# Side chains and backbone pairing at a nanobody's interface with a bacterial PUA domain-containing protein

The starting design was a 122-residue nanobody with no well-defined position on its target, a bacterial PUA domain-containing protein. All structures and outcomes described here were computed from predicted interfaces, and none was measured.

The target sequence, which may be a single domain of the protein, was: MKGGKSLLPSGIKDVDGSFDAGEVVHCVDGRGMEFARGMVNYSSAEIKRIKGLKSSELEGVLGYKVYDEVIHRDNLVVL

The starting nanobody sequence was: QVQLVESGGGSVQPGESLRLSCQASGRTFSKLTMAWYRQAPGKQRELVARINSFGQIKYGDSAWGRFTISRDNTRNTVYLQMTSLNVEDTAVYYCNGQRLSIGPSARGGDYWGRGTQVTVSS

A model of the two together, with the target as the first chain:
Amino acid sequence: MKGGKSLLPSGIKDVDGSFDAGEVVHCVDGRGMEFARGMVNYSSAEIKRIKGLKSSELEGVLGYKVYDEVIHRDNLVVL
Amino acid sequence: QVQLVESGGGSVQPGESLRLSCQASGRTFSKLTMAWYRQAPGKQRELVARINSFGQIKYGDSAWGRFTISRDNTRNTVYLQMTSLNVEDTAVYYCNGQRLSIGPSARGGDYWGRGTQVTVSS
């Protein structure tokens, strides 16, 4: 799980703050500790709607799907 | 606990400039996304500008390249330089701080200042 893995909607339970697609955000673990940072493919509002879902469910919720991942592995830095 | 205190507001004539400052207490300033919002009488609060802890900046529609947000992590301060002010910029300007995070248990703070009045009148 160090590097090389993207962050999928199914790995997200909480979203804090307001941000647009293309912003860098802090990724925090179950204890609230930052373990990574990365550029999001979706806005905070979009992520709030799709958190916890499988990638196959995104289009049904958003009306579109551009990416499977919230953060692609190429844009994720594990700390 | 983060407290935010705005300063630099006041009354000016159209075309003039003001610089707003927001001083943060506490040790977490460098990890917060800092923002300026404004609210004119009878209007909803709107984003003016924000700058995250990685230096990415977003301007709201009202800023229109006339305003510049910046931050100084060594002084725990965020600034809003406003130029070419007009009457429509009259509002209370609020400083905001929040953490942008996602994950299994994201827990961020959302902190607001009391606001500083900016009045533009001829």

Residues are numbered sequentially along each chain, without an antibody numbering scheme. Each trial was built on and compared with the best design so far, called the reference.

## The CDR2 and CDR3 loops

Trial 1 combined S53T in CDR2 with I102T and P104K in CDR3, and the variant was expected to bind more weakly than the starting design. The substitutions made CDR3 more polar and removed a constraining proline, but neither design could be placed reliably on the target, so no contact explained the decline.

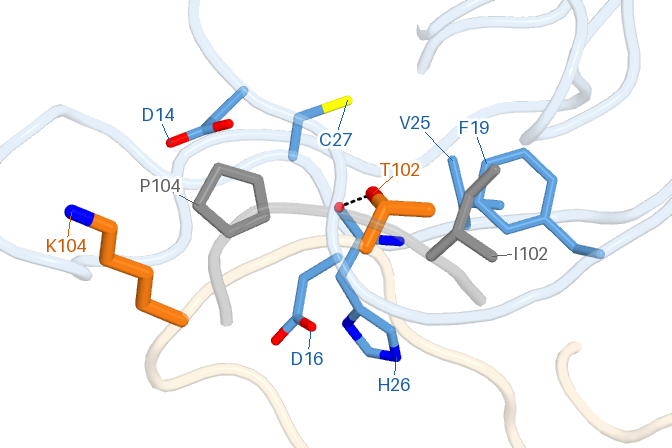
I102T and P104K near target D16, F19 and H26, with the old binder laid onto the new pose, old side chains in gray, new ones in orange and target residues in blue. Dashes in these pictures mark polar contacts in a single prediction; some don't hold up in repeat predictions, and the text doesn't count them.

Trial 2 introduced L100F, I102S and S105F, which probably left the binder holding the target less tightly, according to the prediction. CDR3 gained aromatic rings and traded an isoleucine for a small hydroxyl-bearing side chain, yet its placement stayed uncertain.

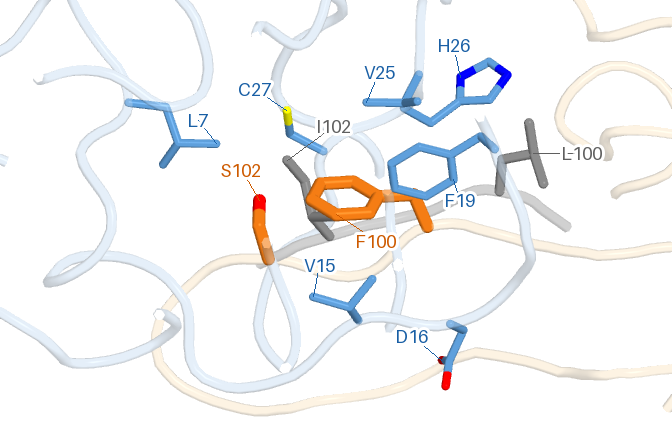
I102S and L100F beside target L7, V15, F19 and V25.

For the I102H, P104S and S105K variant of trial 3, binding was expected to be weaker than the reference's. This more polar, more positively charged loop also lacked a dependable binding mode, leaving the cause unresolved.

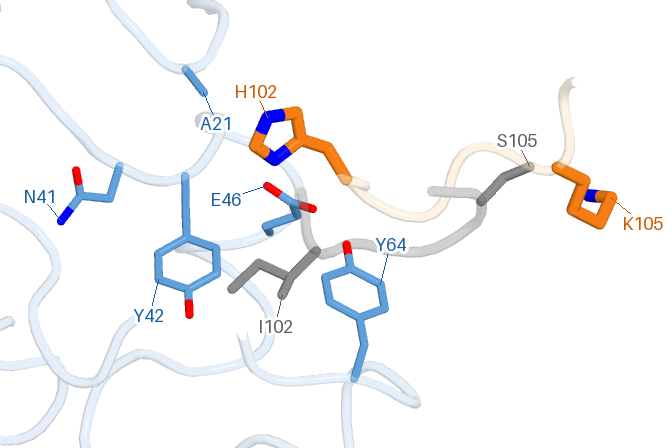
I102H and S105K near target N41, Y42, E46 and Y64, with the old binder laid onto the new pose.

In trial 4, the single CDR2 substitution K58N was predicted to hinder binding. A long, positively charged side chain became a short, neutral amide. Lost attraction to an acidic part of the target was a plausible cause, although neither structure was certain enough to show it.

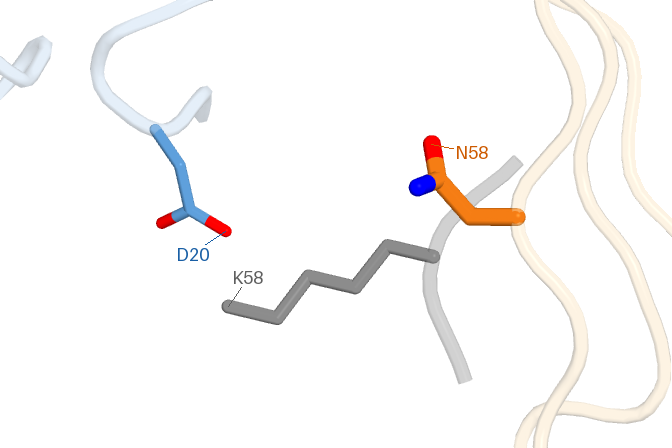
K58N beside target D20.

Trial 5 evaluated S53D, L100N, S101Y and I102A, and the predicted effect on binding was roughly neutral. This variant did, however, take up a defined position. Binder D53 hydrogen-bonded to target H26, while binder N100 bonded to the backbone of target S18 and rested against target F19. Binder Y101 lay against target H26 and V28, and the main chain of binder residues 100 to 102 paired with that of target D16, H26 and V28. A clearer pose did not by itself make a better design, and the starting sequence remained the reference.

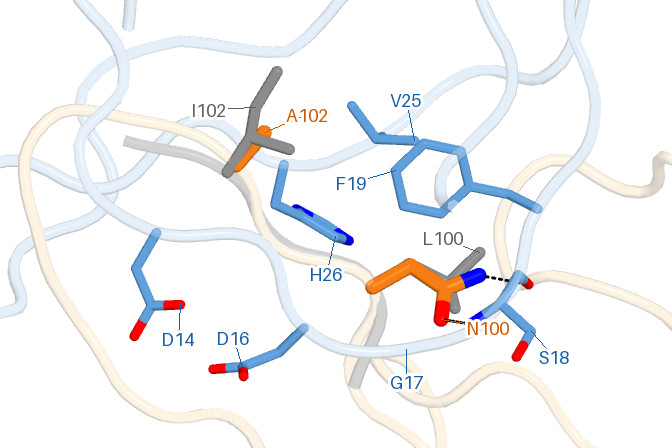
I102A and L100N among target D16, S18, F19, V25 and H26.

With R50L, F54Y, Q98R and L100I swapped in for trial 6, the nanobody ended up a weaker predicted binder. A positive charge moved from CDR2 to CDR3, while position 100 kept its bulk. No reliable contacts were available to apportion the loss.

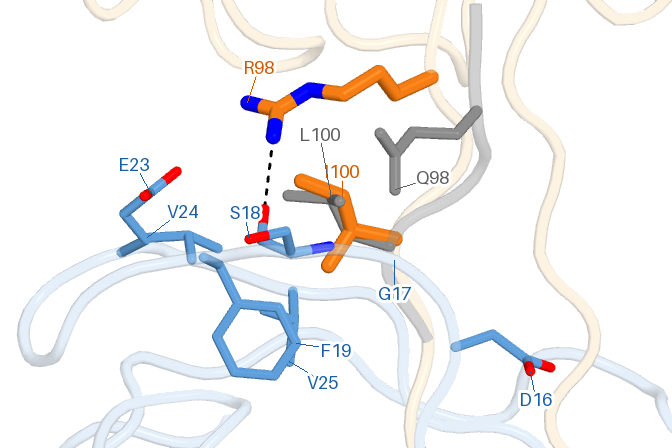
L100I and Q98R near target G17, S18, F19 and E23.

Trial 7 carried F54Q, R99K, I102F and P104S, and was expected to bind more weakly than the reference. Removing an aromatic ring from CDR2 and adding one to CDR3 left the orientation unsettled and the result without a structural explanation.

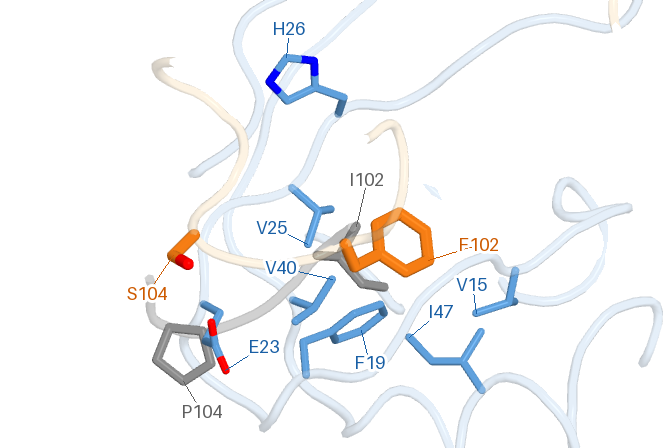
I102F and P104S near target V15, F19, V25 and I47, with the old binder laid onto the new pose.

Trial 8 made the substitution L100A, which left the binder gripping the target far more tightly in the model. The nanobody now had a well-defined pose, with the main chain of binder A100 hydrogen-bonded to that of H26, in a target strand. Backbone pairing requires chains to approach closely, and a methyl group probably allowed an approach that leucine obstructed. This reading fitted the earlier variants, in which phenylalanine and isoleucine had accompanied uncertain poses and the somewhat smaller asparagine a defined one. The L100A design became the reference.

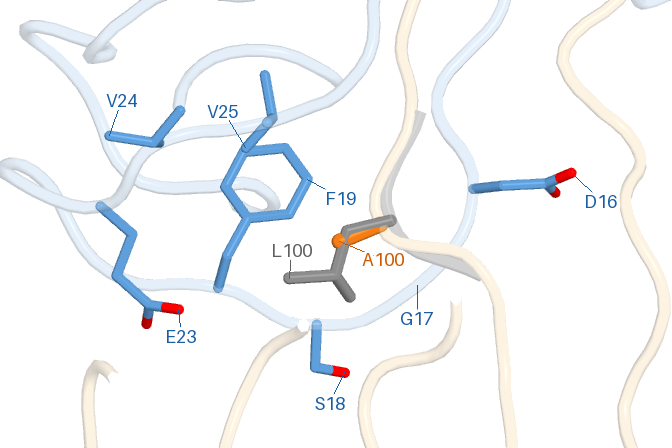
L100A beside target S18, F19, V24 and V25.

## CDR3 along the target strand

For trial 9, comprising Q56N, A100N, S101V and R107P, binding was expected to be far weaker than the new reference's. Binder Q56 had hydrogen-bonded to the backbone of target G22 and V24, A100 had paired with target H26, and the main chain at binder S101 and R107 had bonded to target D16. The variant could no longer be placed with confidence. Shorter reach at position 56 and added bulk at 100 were both plausible causes, although N100 had been accommodated in trial 5.

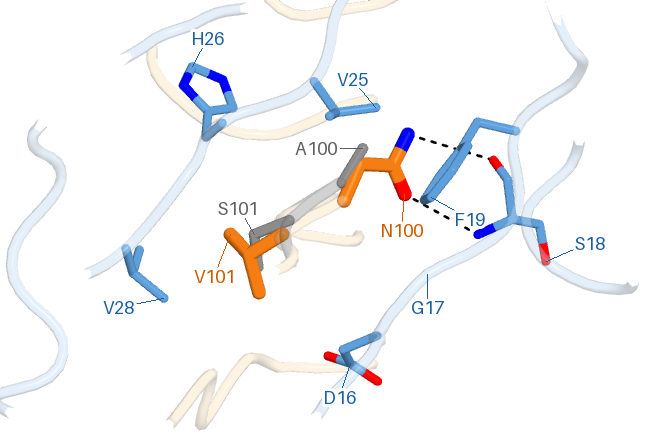
S101V and A100N near target D16, F19, H26 and V28.

In trial 10, R99Y and I102V were predicted to help binding. Binder R99 had only grazed target D16, G17 and G32, whereas the tyrosine settled against target H26, a suitable partner for an aromatic ring. Binder V102 kept the backbone bonds to target H26 and V28 and stayed in the hydrophobic pocket lined by target L7, V15 and V25, exchanging contacts with target I12 and C27 for F19. Elsewhere, binder A106 lost contact with target V15, and binder R107 lost its bond to target D16. Neither substitution could be credited alone, and both were carried forward.

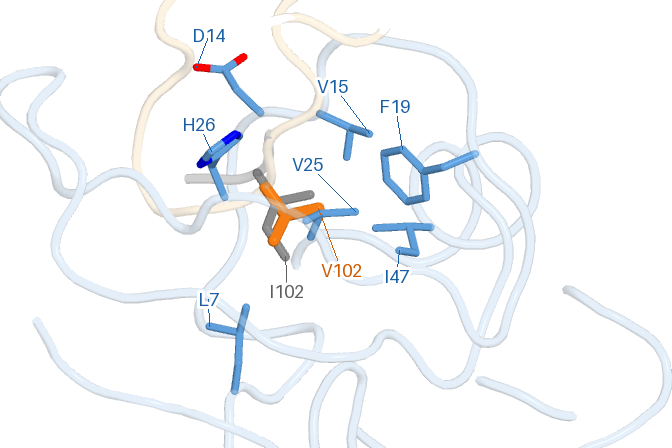
I102V among target L7, V15, F19 and V25.

Trial 11 evaluated Y99L, A100K, A106G and R107G, and the computed verdict was strongly unfavorable. In the reference, binder Y99 had touched target H26, binder A100 target F19, and binder A106 target D14 and D16; the variant had no dependable pose. A long, charged lysine probably fitted poorly where alanine had sufficed, and the glycines may have made the loop costlier to order.

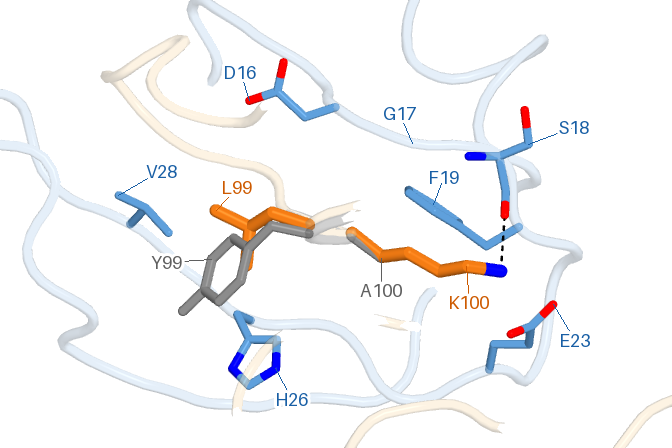
A100K and Y99L near target D16, F19, E23 and H26.

## The CDR3 turn and the flanking loops

Swapping in Q98N, P104G and A106S in trial 12 produced a stronger predicted binder. Binder P104 had leaned on target D29, while G104 formed a main-chain hydrogen bond with target V28. Glycine has the amide hydrogen that proline lacks and adopts a wider range of backbone angles, either of which may have helped. Binder S106 added hydrogen bonds to target D14 and D16, and binder N98 stayed against target G17 but lost the glutamine's bond to target S18. Nearby, binder S105 gained bonds to the backbone of target D29 and G32, and binder S101 reached target V28. The combined variant became the reference.

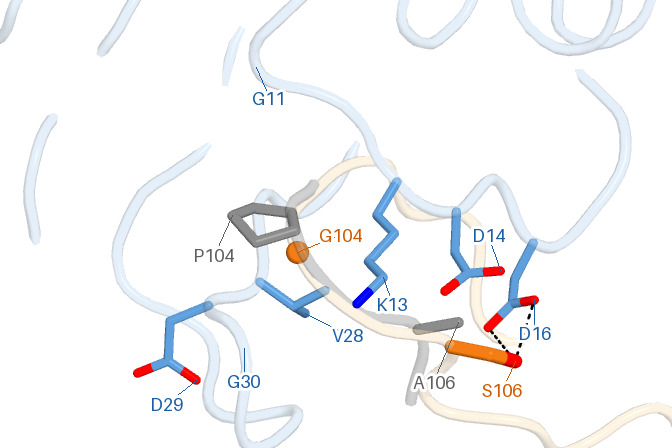
P104G and A106S near target D14, D16, V28 and D29.

The F54W and Y99A variant of trial 13 was expected to bind more weakly than the reference. Binder W54 touched the same target residues as the phenylalanine, namely V24, V25, H26 and R37, so the larger ring found no new partner. Binder A99 gained a backbone bond with target G17 but gave up the packing against target H26. Hydrogen bonds from binder N52 to target E23 and from binder S53 to target H26 also disappeared, as did the contact of binder S101 with target V28. Either the missing tyrosine ring or a disturbance of CDR2 by tryptophan could have been responsible.

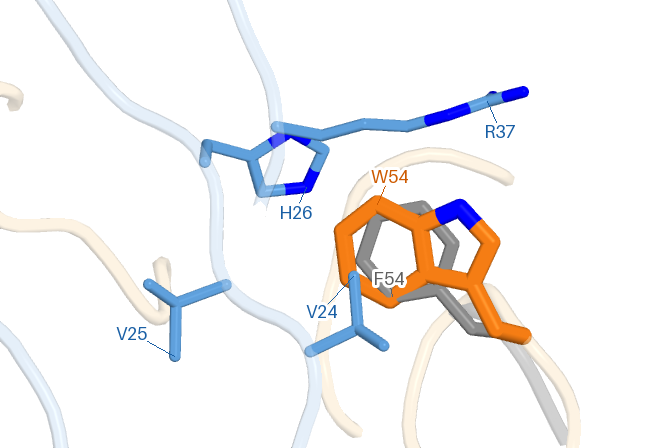
F54W against target V24, V25, H26 and R37.

Trial 14 joined K31R in CDR1 to S105P, R107P and G108Y in CDR3, probably leaving the binder more tightly bound, as modelled. Binder R31 kept a backbone hydrogen bond to target H26 but lost the lysine's salt bridge with target E34. Binder P105 remained against target G30 without the serine's hydrogen bonds, P107 rested on target G32, and Y108 found no steady partner. The bonds from binder positions 107 and 108 to target D16 were lost, binder S106 shifted its packing from target D14 to D16, and binder V102 gained contact with target C27.

With so many polar interactions gone, the contacts did not readily explain the gain. The prolines may have stiffened the loop in a shape suited to binding. All four substitutions entered the reference.

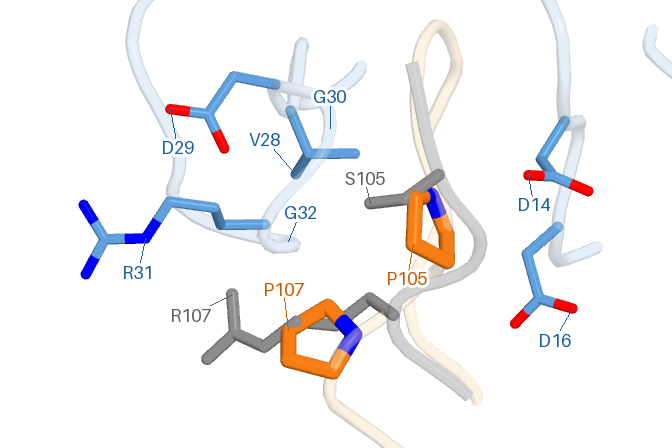
S105P and R107P near target D16, D29, G30 and G32.

## The pocket and its rim

For trial 15, with Y99R, A100L, S101F and S106G, the expectation was binding far weaker than the reference's. These positions had contacted target D16, F19, H26 and V28, and changing them left the pose uncertain. The return of leucine at position 100 was the leading suspect, given trial 8. An aromatic residue at 101 was less clearly at fault, since tyrosine had been accommodated there in trial 5.

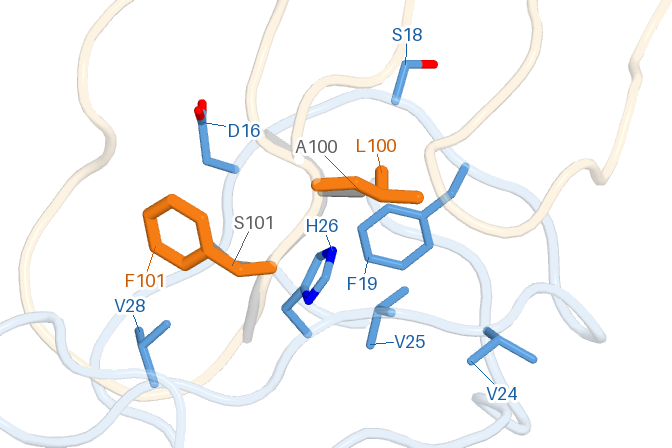
A100L and S101F near target D16, F19, H26 and V28.

In trial 16, Q56N, Y99R and V102I were predicted to hinder binding severely. Binder N56, a methylene shorter than glutamine, no longer hydrogen-bonded to the backbone of target G22 and V24. Binder R99 merely brushed target D16 and G17 in place of the tyrosine's contact with target H26, and binder P107 left target G32. Binder I102 kept its backbone bonds and touched more of the pocket, including target I12, V15, F19 and I71, while binder R31 gained a salt bridge with target E34 and binder S106 a bond to target D14. These additions evidently did not compensate. Since isoleucine had been present in trial 8, the loss could not simply be blamed on an overfilled pocket.

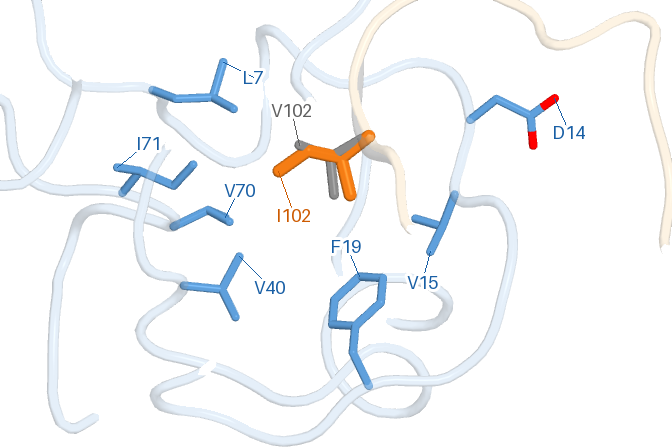
V102I among target L7, V15, F19 and I71.

Trial 17 evaluated G103P alone, and the predicted effect was strongly unfavorable. Binder G103 had formed main-chain hydrogen bonds with target K13 and D14, whereas the proline variant had no reliable placement. Proline cannot donate a backbone hydrogen bond and sharply restricts the chain's geometry, so it probably disrupted both the pairing and the turn.

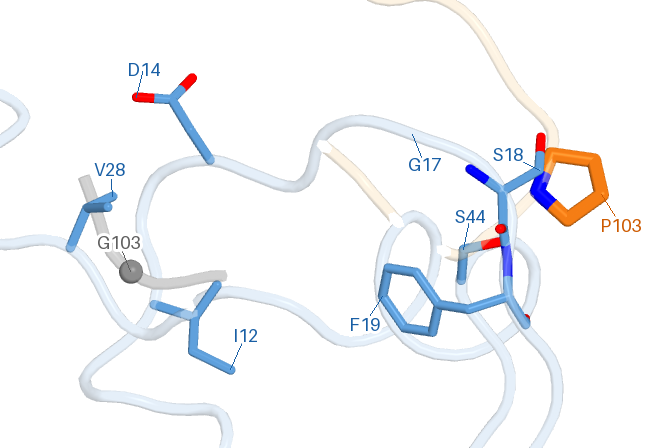
G103P near target I12, D14, F19 and V28, with the variant laid onto the earlier design's pose.

## The interface as a whole

The best design overall came from trial 14. It carried K31R, Q98N, R99Y, L100A, I102V, P104G, S105P, A106S, R107P and G108Y, had a confidently modelled interface, and was predicted to bind far better than the start.

Its sequence was: QVQLVESGGGSVQPGESLRLSCQASGRTFSRLTMAWYRQAPGKQRELVARINSFGQIKYGDSAWGRFTISRDNTRNTVYLQMTSLNVEDTAVYYCNGNYASVGGPSPYGDYWGRGTQVTVSS

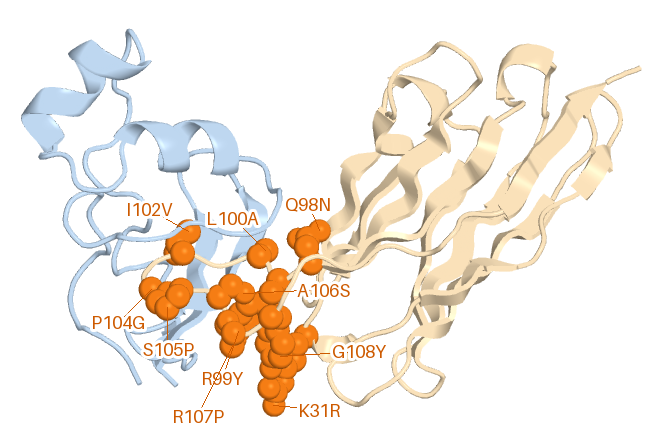
The whole final complex, with the target in pale blue, the binder in pale orange and side chains that differ from the start as orange spheres.

The predictions favored a binder whose CDR3 residues 100 to 104 paired, backbone to backbone, with the target strand at H26 and V28 and the target loop at K13, D14 and D16. The clearest side-chain preferences, each isolated by a single substitution, were for alanine over leucine at binder position 100 and glycine over proline at 103. Combined substitutions supported an aromatic residue at 99 against target H26, a compact hydrophobic residue at 102 near target L7, V25 and C27, glycine at 104, and prolines at 105 and 107.

CDR2 supplied the complementary side chains and kept its original sequence. Binder R50 and K58 formed salt bridges with target D20, and R50 also with target E23. Binder N52 and S53 hydrogen-bonded to target E23 and H26, respectively, the ring of binder F54 covered target V24 to H26 and R37, and binder Q56 was long enough to reach the target backbone. The predictions favored keeping these features and disfavored bulk at 100, proline at 103 and loss of the lysine at 58, as well as combinations that shortened residue 56 or removed the ring at 99.